Student: The target is the HAD domain-containing protein from Cupriavidus: MAATLYLGIDGVLHPRAISFTKGERLPKLRDAGHSLFENHLILERALEQCPHTVVIVHSWWVPLLGYRRTVEAIPERLRTRIIGATCRGNRRLPFALTSATTRREWLRQDILRRRPATPVLLDCDFCQVLSMLADSACVVDARMGLATIGAAERLVSLLQDANGSD

The starting minibinder is: MKSFSDFDPSLSEKENIEFVKELAKEFIKKGGSLAAFLEEAEKHFKDDPKLQDSFFTYLSKYLSQEFFQ

Folding the sequences together gives this model.
Amino acid sequence: MAATLYLGIDGVLHPRAISFTKGERLPKLRDAGHSLFENHLILERALEQCPHTVVIVHSWWVPLLGYRRTVEAIPERLRTRIIGATCRGNRRLPFALTSATTRREWLRQDILRRRPATPVLLDCDFCQVLSMLADSACVVDARMGLATIGAAERLVSLLQDANGSD
Amino acid sequence: MKSFSDFDPSLSEKENIEFVKELAKEFIKKGGSLAAFLEEAEKHFKDDPKLQDSFFTYLSKYLSQEFFQ
């Protein structure tokens, strides 16, 4: 049984403070001295210890850039684990209501739709911790992301408990 | 003696963070867990997603201060 990792991008793989600009291919970090996806090796190493874990992208990157462009921007070794996103973009309803909805609601709706047996959350925002995820959430500091002390170990622990003994 | 129905999002950010903080602390003091607190908040606000989101936004700000500051 594979864990399903709901993966935040901003505040996890790099600092949270980014800007999306219309017409630009990628958002820009507002924090000097940092790079997009700078924490990717930490996540890659964690997922190597959990080879059956699949990834659901949980980020504003998806509705703003599109799913395909978002996945293509993510480092290759992480990309192969991605099977979907909490917000896939829908021309009729989600876009018409985006100002009235939040990532928390996308997460809740994806879990209801996908019905993962063992969901695990990795995000920088405690607002994303649904009650059903209270014991399976890895919340990191929004500036440090996965470099937060103890975060990688907690993530591996949650993913290994969710996968059970293989 | 605070309850979820006392939450007033029209108050200042500081007042709302303090309200959520005190509500969570009281719940834990009475033997509750964080998971149970989240569940009760979700149930209380389930018919008002906008109010629920507001409540959890302030809770998130409090918890971030508690864990990372």

Tutor: Every structure and binding outcome here is computed rather than measured.

Student: Is the mutant with binder Leu38 to Ala and Phe56 to Gly predicted to bind worse than the starting design, our reference?

Tutor: Yes, worse. In the reference, Leu38 on helix 2 rests against target Ser131, and Phe56 on helix 3 lies against target Arg104 and Cys127. The mutant has no reliably predicted binding position. Both mutations remove hydrophobic bulk, and glycine can destabilize a helix, so either could be responsible.

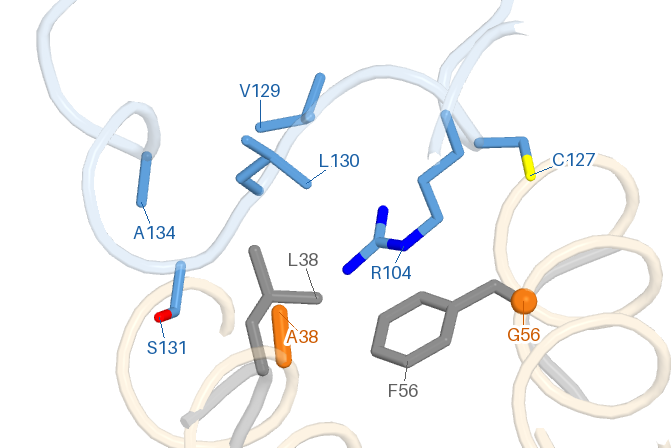
Leu38 to Ala and Phe56 to Gly, overlaid on the reference near target Arg104, Cys127 and Ser131, with old side chains gray, new ones orange and target residues blue. Dashes in these pictures mark polar contacts in a single prediction; a bond that most other predictions lack is treated as absent in the text.

Student: Does Phe56 to Ser with Ser64 to Pro strengthen or weaken the modelled complex?

Tutor: It weakens it, and the binder's placement becomes uncertain. Serine cannot cover Arg104 and Cys127 as a ring does. Binder Ser64 only grazes target Phe126, but proline there may distort helix 3.

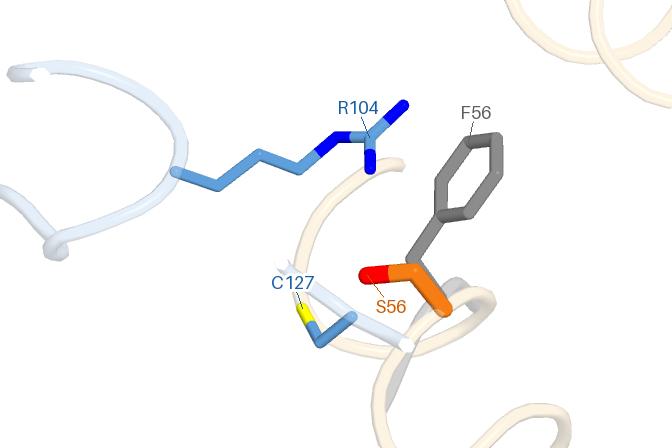
Phe56 to Ser, overlaid on the reference beside target Arg104 and Cys127.

Student: With Phe56 to Leu and Leu63 to Ala, is predicted binding tightened or loosened?

Tutor: Loosened, by the look of it, with no dependable docking. Leucine stays hydrophobic but lacks the flat ring, while alanine shortens a helix 3 side chain that meets target Phe126. Their effects cannot be separated.

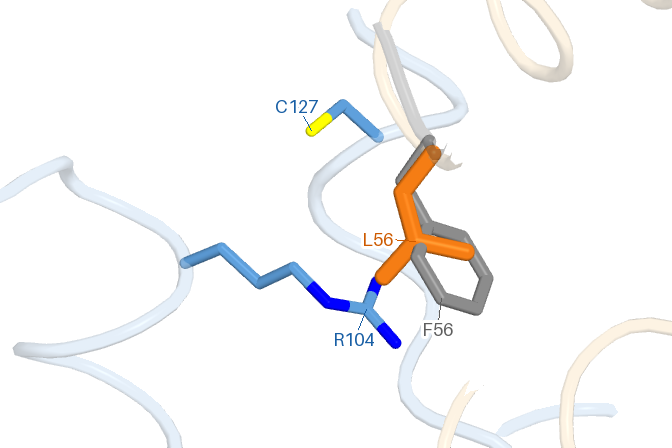
Phe56 to Leu, overlaid on the reference next to target Arg104 and Cys127.

Student: Is the Glu42 to Ala mutant expected to bind worse than the reference?

Tutor: Yes, it is worse, and no clear binding arrangement emerges. Glu42, on the binder's helix 2, forms a salt bridge with target Arg104 and hydrogen bonds to the side chain and backbone of target Ser131. Alanine can supply none of these, which probably explains the loss.

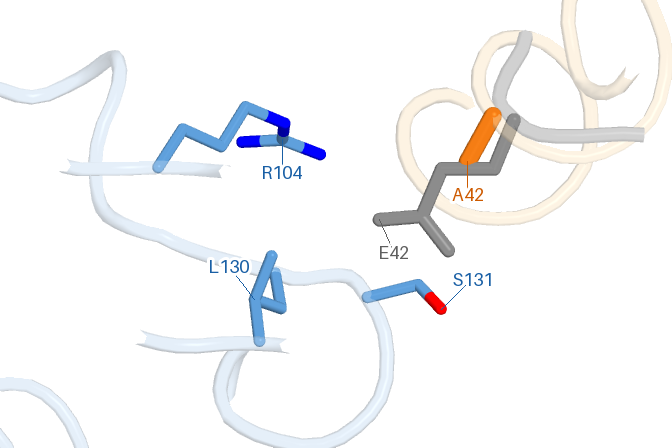
Glu42 to Ala, overlaid on the reference near target Arg104, Leu130 and Ser131.

Student: Does Glu42 to Asp strengthen or weaken the predicted complex?

Tutor: It does neither, so Glu42 stays. The shorter aspartate gives up Ser131, but keeps the salt bridge to Arg104 and adds one to target Arg108. Taken with the alanine result, this suggests that negative charge matters more here than the particular hydrogen bonds.

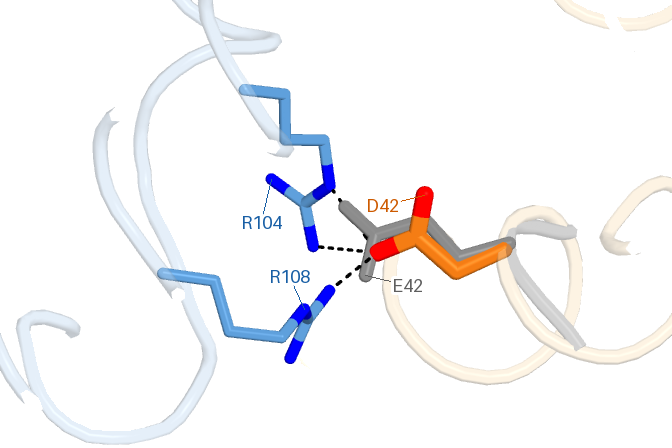
Glu42 to Asp with target Arg104 and Arg108, the old binder overlaid on the new pose.

Student: With Gln52 to Glu, is binding tightened or loosened in the prediction?

Tutor: Tightened, by the look of it. Gln52, on helix 3, has no lasting contact with the target. Glutamate is similar in size but charged, and forms a salt bridge with target Arg108. It also sits near target Glu105, a like charge, but the attraction apparently outweighs that. This mutant becomes the reference.

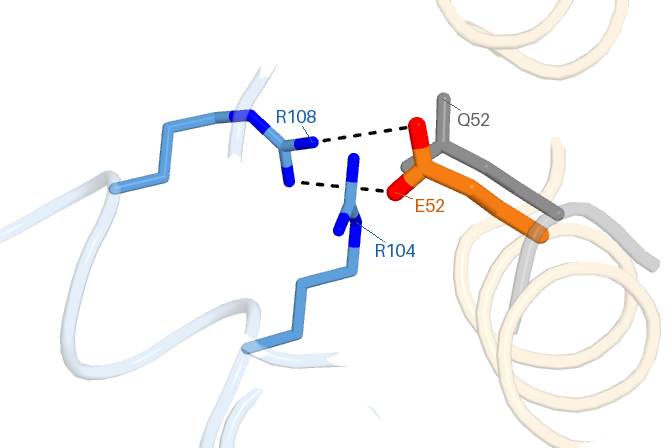
Gln52 to Glu, shown with target Arg104 and Arg108.

Student: Is the mutant with Phe56 to Leu and Ser60 to Arg predicted to bind worse?

Tutor: Yes, far worse, with no trustworthy position on the target. Binder Ser60, on helix 3, nestles against target Phe126 and Cys127, hydrogen bonding to their backbone and to target Asp125. Arginine might seem a partner for that aspartate, but is probably too large for the space. The Phe56 ring goes too, so neither mutation takes the blame alone.

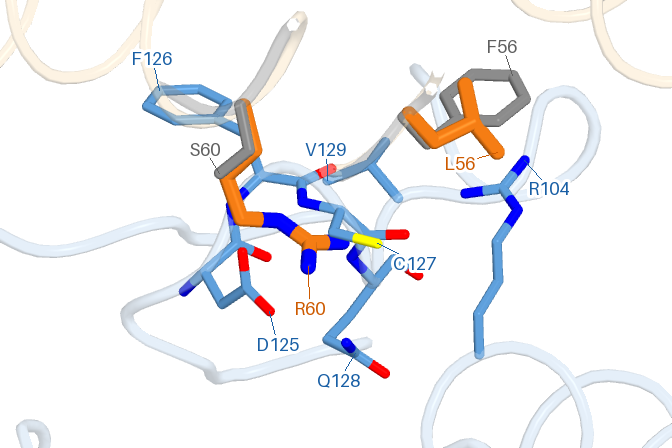
Ser60 to Arg and Phe56 to Leu, overlaid on the reference near target Arg104, Asp125, Phe126 and Cys127.

Student: Does Phe56 to Ser by itself strengthen or weaken the modelled complex?

Tutor: It weakens it greatly, and the binder again lacks a convincing placement. This isolates position 56: even with Glu52 present, a small polar group cannot replace the ring. Its broad face against Arg104 and Cys127 is probably an anchor.

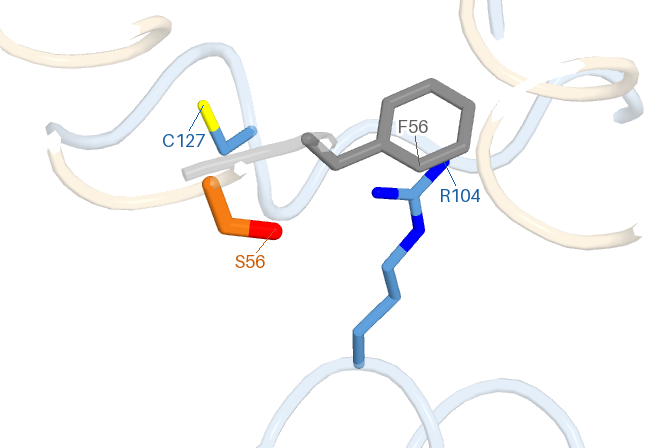
Phe56 to Ser beside target Arg104 and Cys127.

Student: With Asp47 to Lys and Thr57 to Ser, is predicted binding tightened or loosened?

Tutor: Tightened, it appears. Binder position 47 lies in a loop and holds no steady contact with either charge. Position 57, on helix 3, just brushes target Cys127 before and after. The contacts do not explain the gain or assign it to one mutation. Both join the reference.

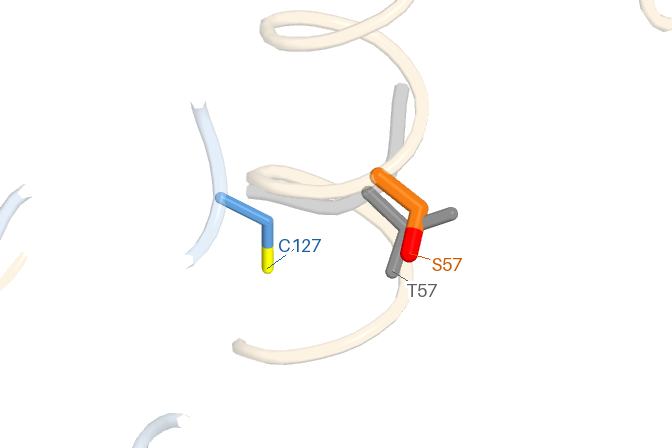
Thr57 to Ser next to target Cys127.

Student: Is the mutant with Ala41 to Gly and Gln69 to Gly expected to bind worse?

Tutor: No, it is far better, and becomes the reference. Position 41 is in the binder's helix 2 and position 69 is at its C-terminus. Neither engages the target consistently, before or after. Glycine might let neighboring Glu42 or Phe68 settle differently, but that is conjecture, and neither mutation is tested alone.

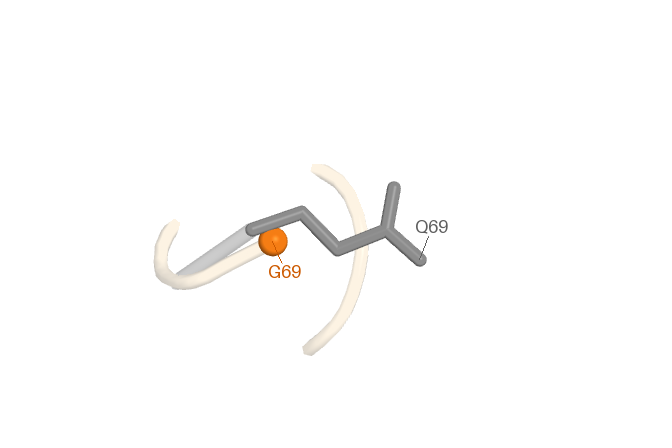
Gln69 to Gly, with no target residue close enough to be drawn.

Student: Does Asp53 to Leu strengthen or weaken the computed complex?

Tutor: It weakens it sharply. Asp53, on helix 3, sits against target Thr102, whereas leucine meets target Thr101 instead. Elsewhere, binder Leu38 loses touch with target Val129, and binder Glu52 no longer lies against Arg104. A bulkier, nonpolar group beside this polar loop may nudge the binder out of place.

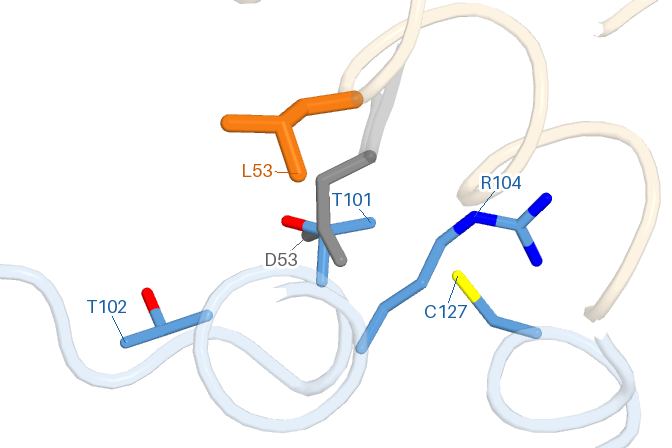
Asp53 to Leu among target Thr101, Thr102, Arg104 and Cys127.

Student: With Ser64 to Glu, is modelled binding tightened or loosened?

Tutor: Loosened, and by a lot. The serine lightly touches target Cys124 and Phe126. Glutamate leans on Phe126 and gains a salt bridge with target Arg16, but brings its charge close to target Asp125. Binder Leu38 also loses Val129, and binder Phe68 loses target Thr148. Repulsion and added bulk probably cost more than the salt bridge returns.

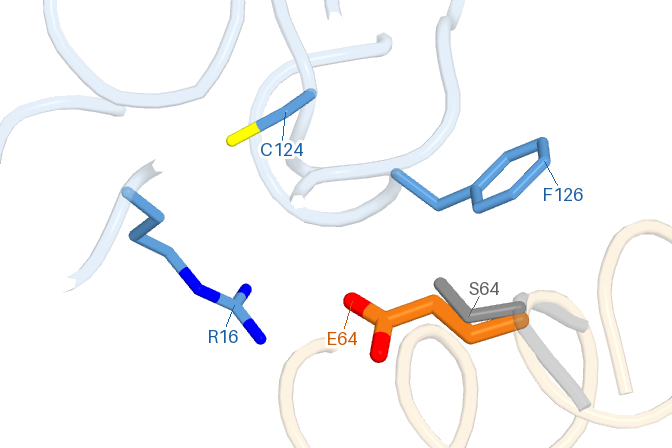
Ser64 to Glu with target Arg16, Cys124 and Phe126.

Student: Is the mutant with Val20 to Ala and Phe67 to Ile predicted to bind worse?

Tutor: No, it is about equivalent, and the reference stays. Binder position 20, in helix 1, has no regular target contact either way. Isoleucine at 67, on helix 3, meets target Phe126 as the ring does, although binder Phe68 loses target Val139. A sizeable aliphatic side chain seems adequate at 67, at least in this pairing.

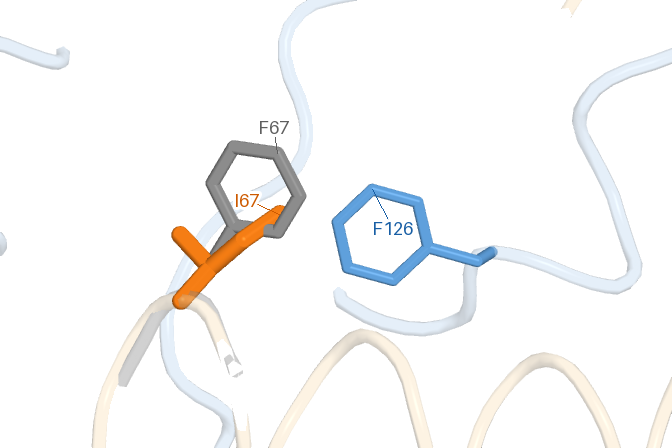
Phe67 to Ile against target Phe126.

Student: Does Leu34 to Glu with Glu39 to Lys strengthen or weaken the predicted complex?

Tutor: It weakens it severely, leaving the docking unresolved. Both sit on the binder's helix 2, where Leu34 has no stable target contact and Glu39 only skims Ser131, so lost contacts explain little. Charging a leucine position might disturb the binder's own core, or the charge reversal at 39 might be unfavorable.

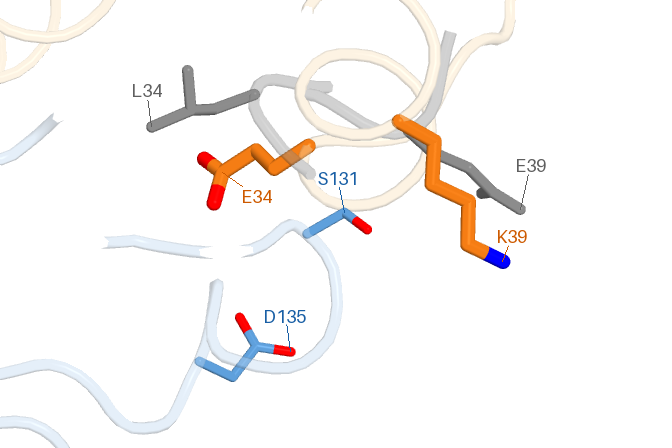
Glu39 to Lys and Leu34 to Glu, with target Ser131 and Asp135.

Student: With Lys50 to Leu and Leu63 to Met, is binding expected to be tightened or loosened?

Tutor: Much loosened, by the look of it. Binder Lys50, on helix 3, hydrogen bonds to the backbone of target Ser99. Leucine has no side-chain donor and merely grazes Thr102. Methionine at 63 still meets Phe126, while Phe68 loses Val139, a loss tolerated in the Ile67 mutant. The missing hydrogen bond is a plausible cause, though methionine may contribute.

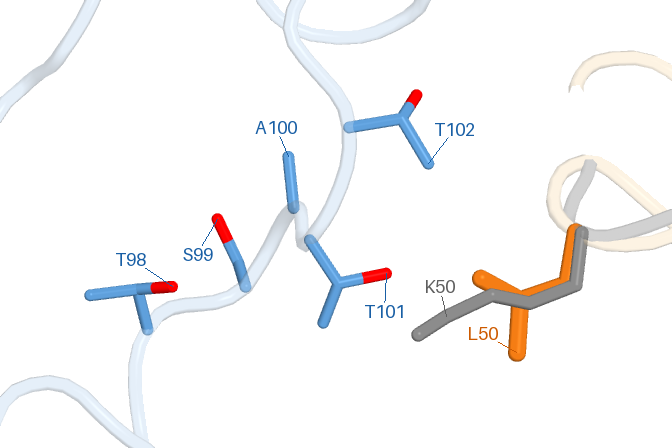
Lys50 to Leu beside target Thr98 through Thr102, including Ser99.

Student: Is the Phe67 to Val mutant predicted to bind worse than the reference?

Tutor: Yes, it is worse. Valine still touches target Phe126, but binder Phe68 loses Thr148. Since the slightly larger isoleucine is tolerated alongside Ala20, valine may be too small to cover Phe126 and support the end of the helix.

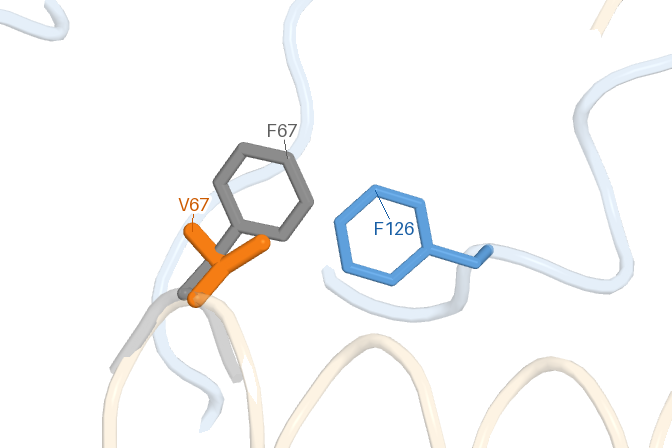
Phe67 to Val against target Phe126.

Student: Which design comes out best overall?

Tutor: The one carrying Ala41 to Gly, Asp47 to Lys, Gln52 to Glu, Thr57 to Ser and Gln69 to Gly. It is predicted to bind far better than the start, with a confidently modelled interface.

Its sequence is: MKSFSDFDPSLSEKENIEFVKELAKEFIKKGGSLAAFLEEGEKHFKKDPKLEDSFFSYLSKYLSQEFFG

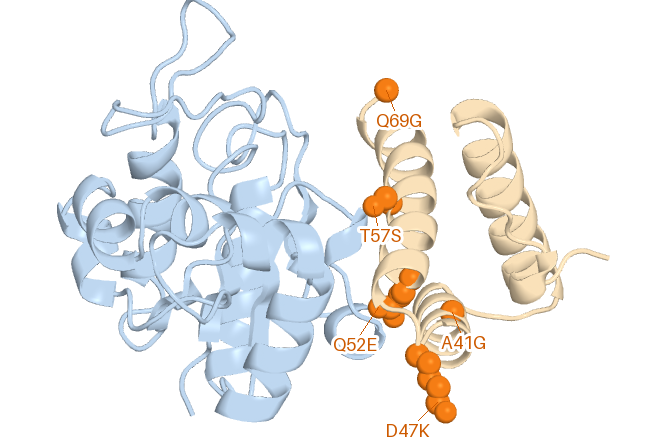
The final complex, with the target pale blue, the binder pale orange and side chains that differ from the start as orange spheres.

Student: What does this target want from a binder?

Tutor: The predictions favor acidic side chains facing target Arg104 and Arg108: glutamate or aspartate at binder position 42, and glutamate at 52. They favor keeping Phe56 against target Arg104 and Cys127, and large hydrophobic groups at 63, 67 and 68 around target Phe126. Binder Phe68 also reaches target Val139 through Asp141 and Thr148, while binder Leu38 covers target Val129 and Ser131.

Polar contacts complete the modelled interface: a small hydrogen-bonding Ser60 by target Asp125, Asp53 by target Thr102, and Lys50 reaching target Ser99. The support for positions 38, 50, 60 and 63 comes from paired mutations, and Phe68 is never varied. The gains from the pairs at 47 and 57 and at 41 and 69 are worth keeping, though unexplained.

The predictions argue against alanine at 42, leucine at 53, a small residue at 56, valine at 67, and glutamate at 64, where a new salt bridge comes with a like charge next door.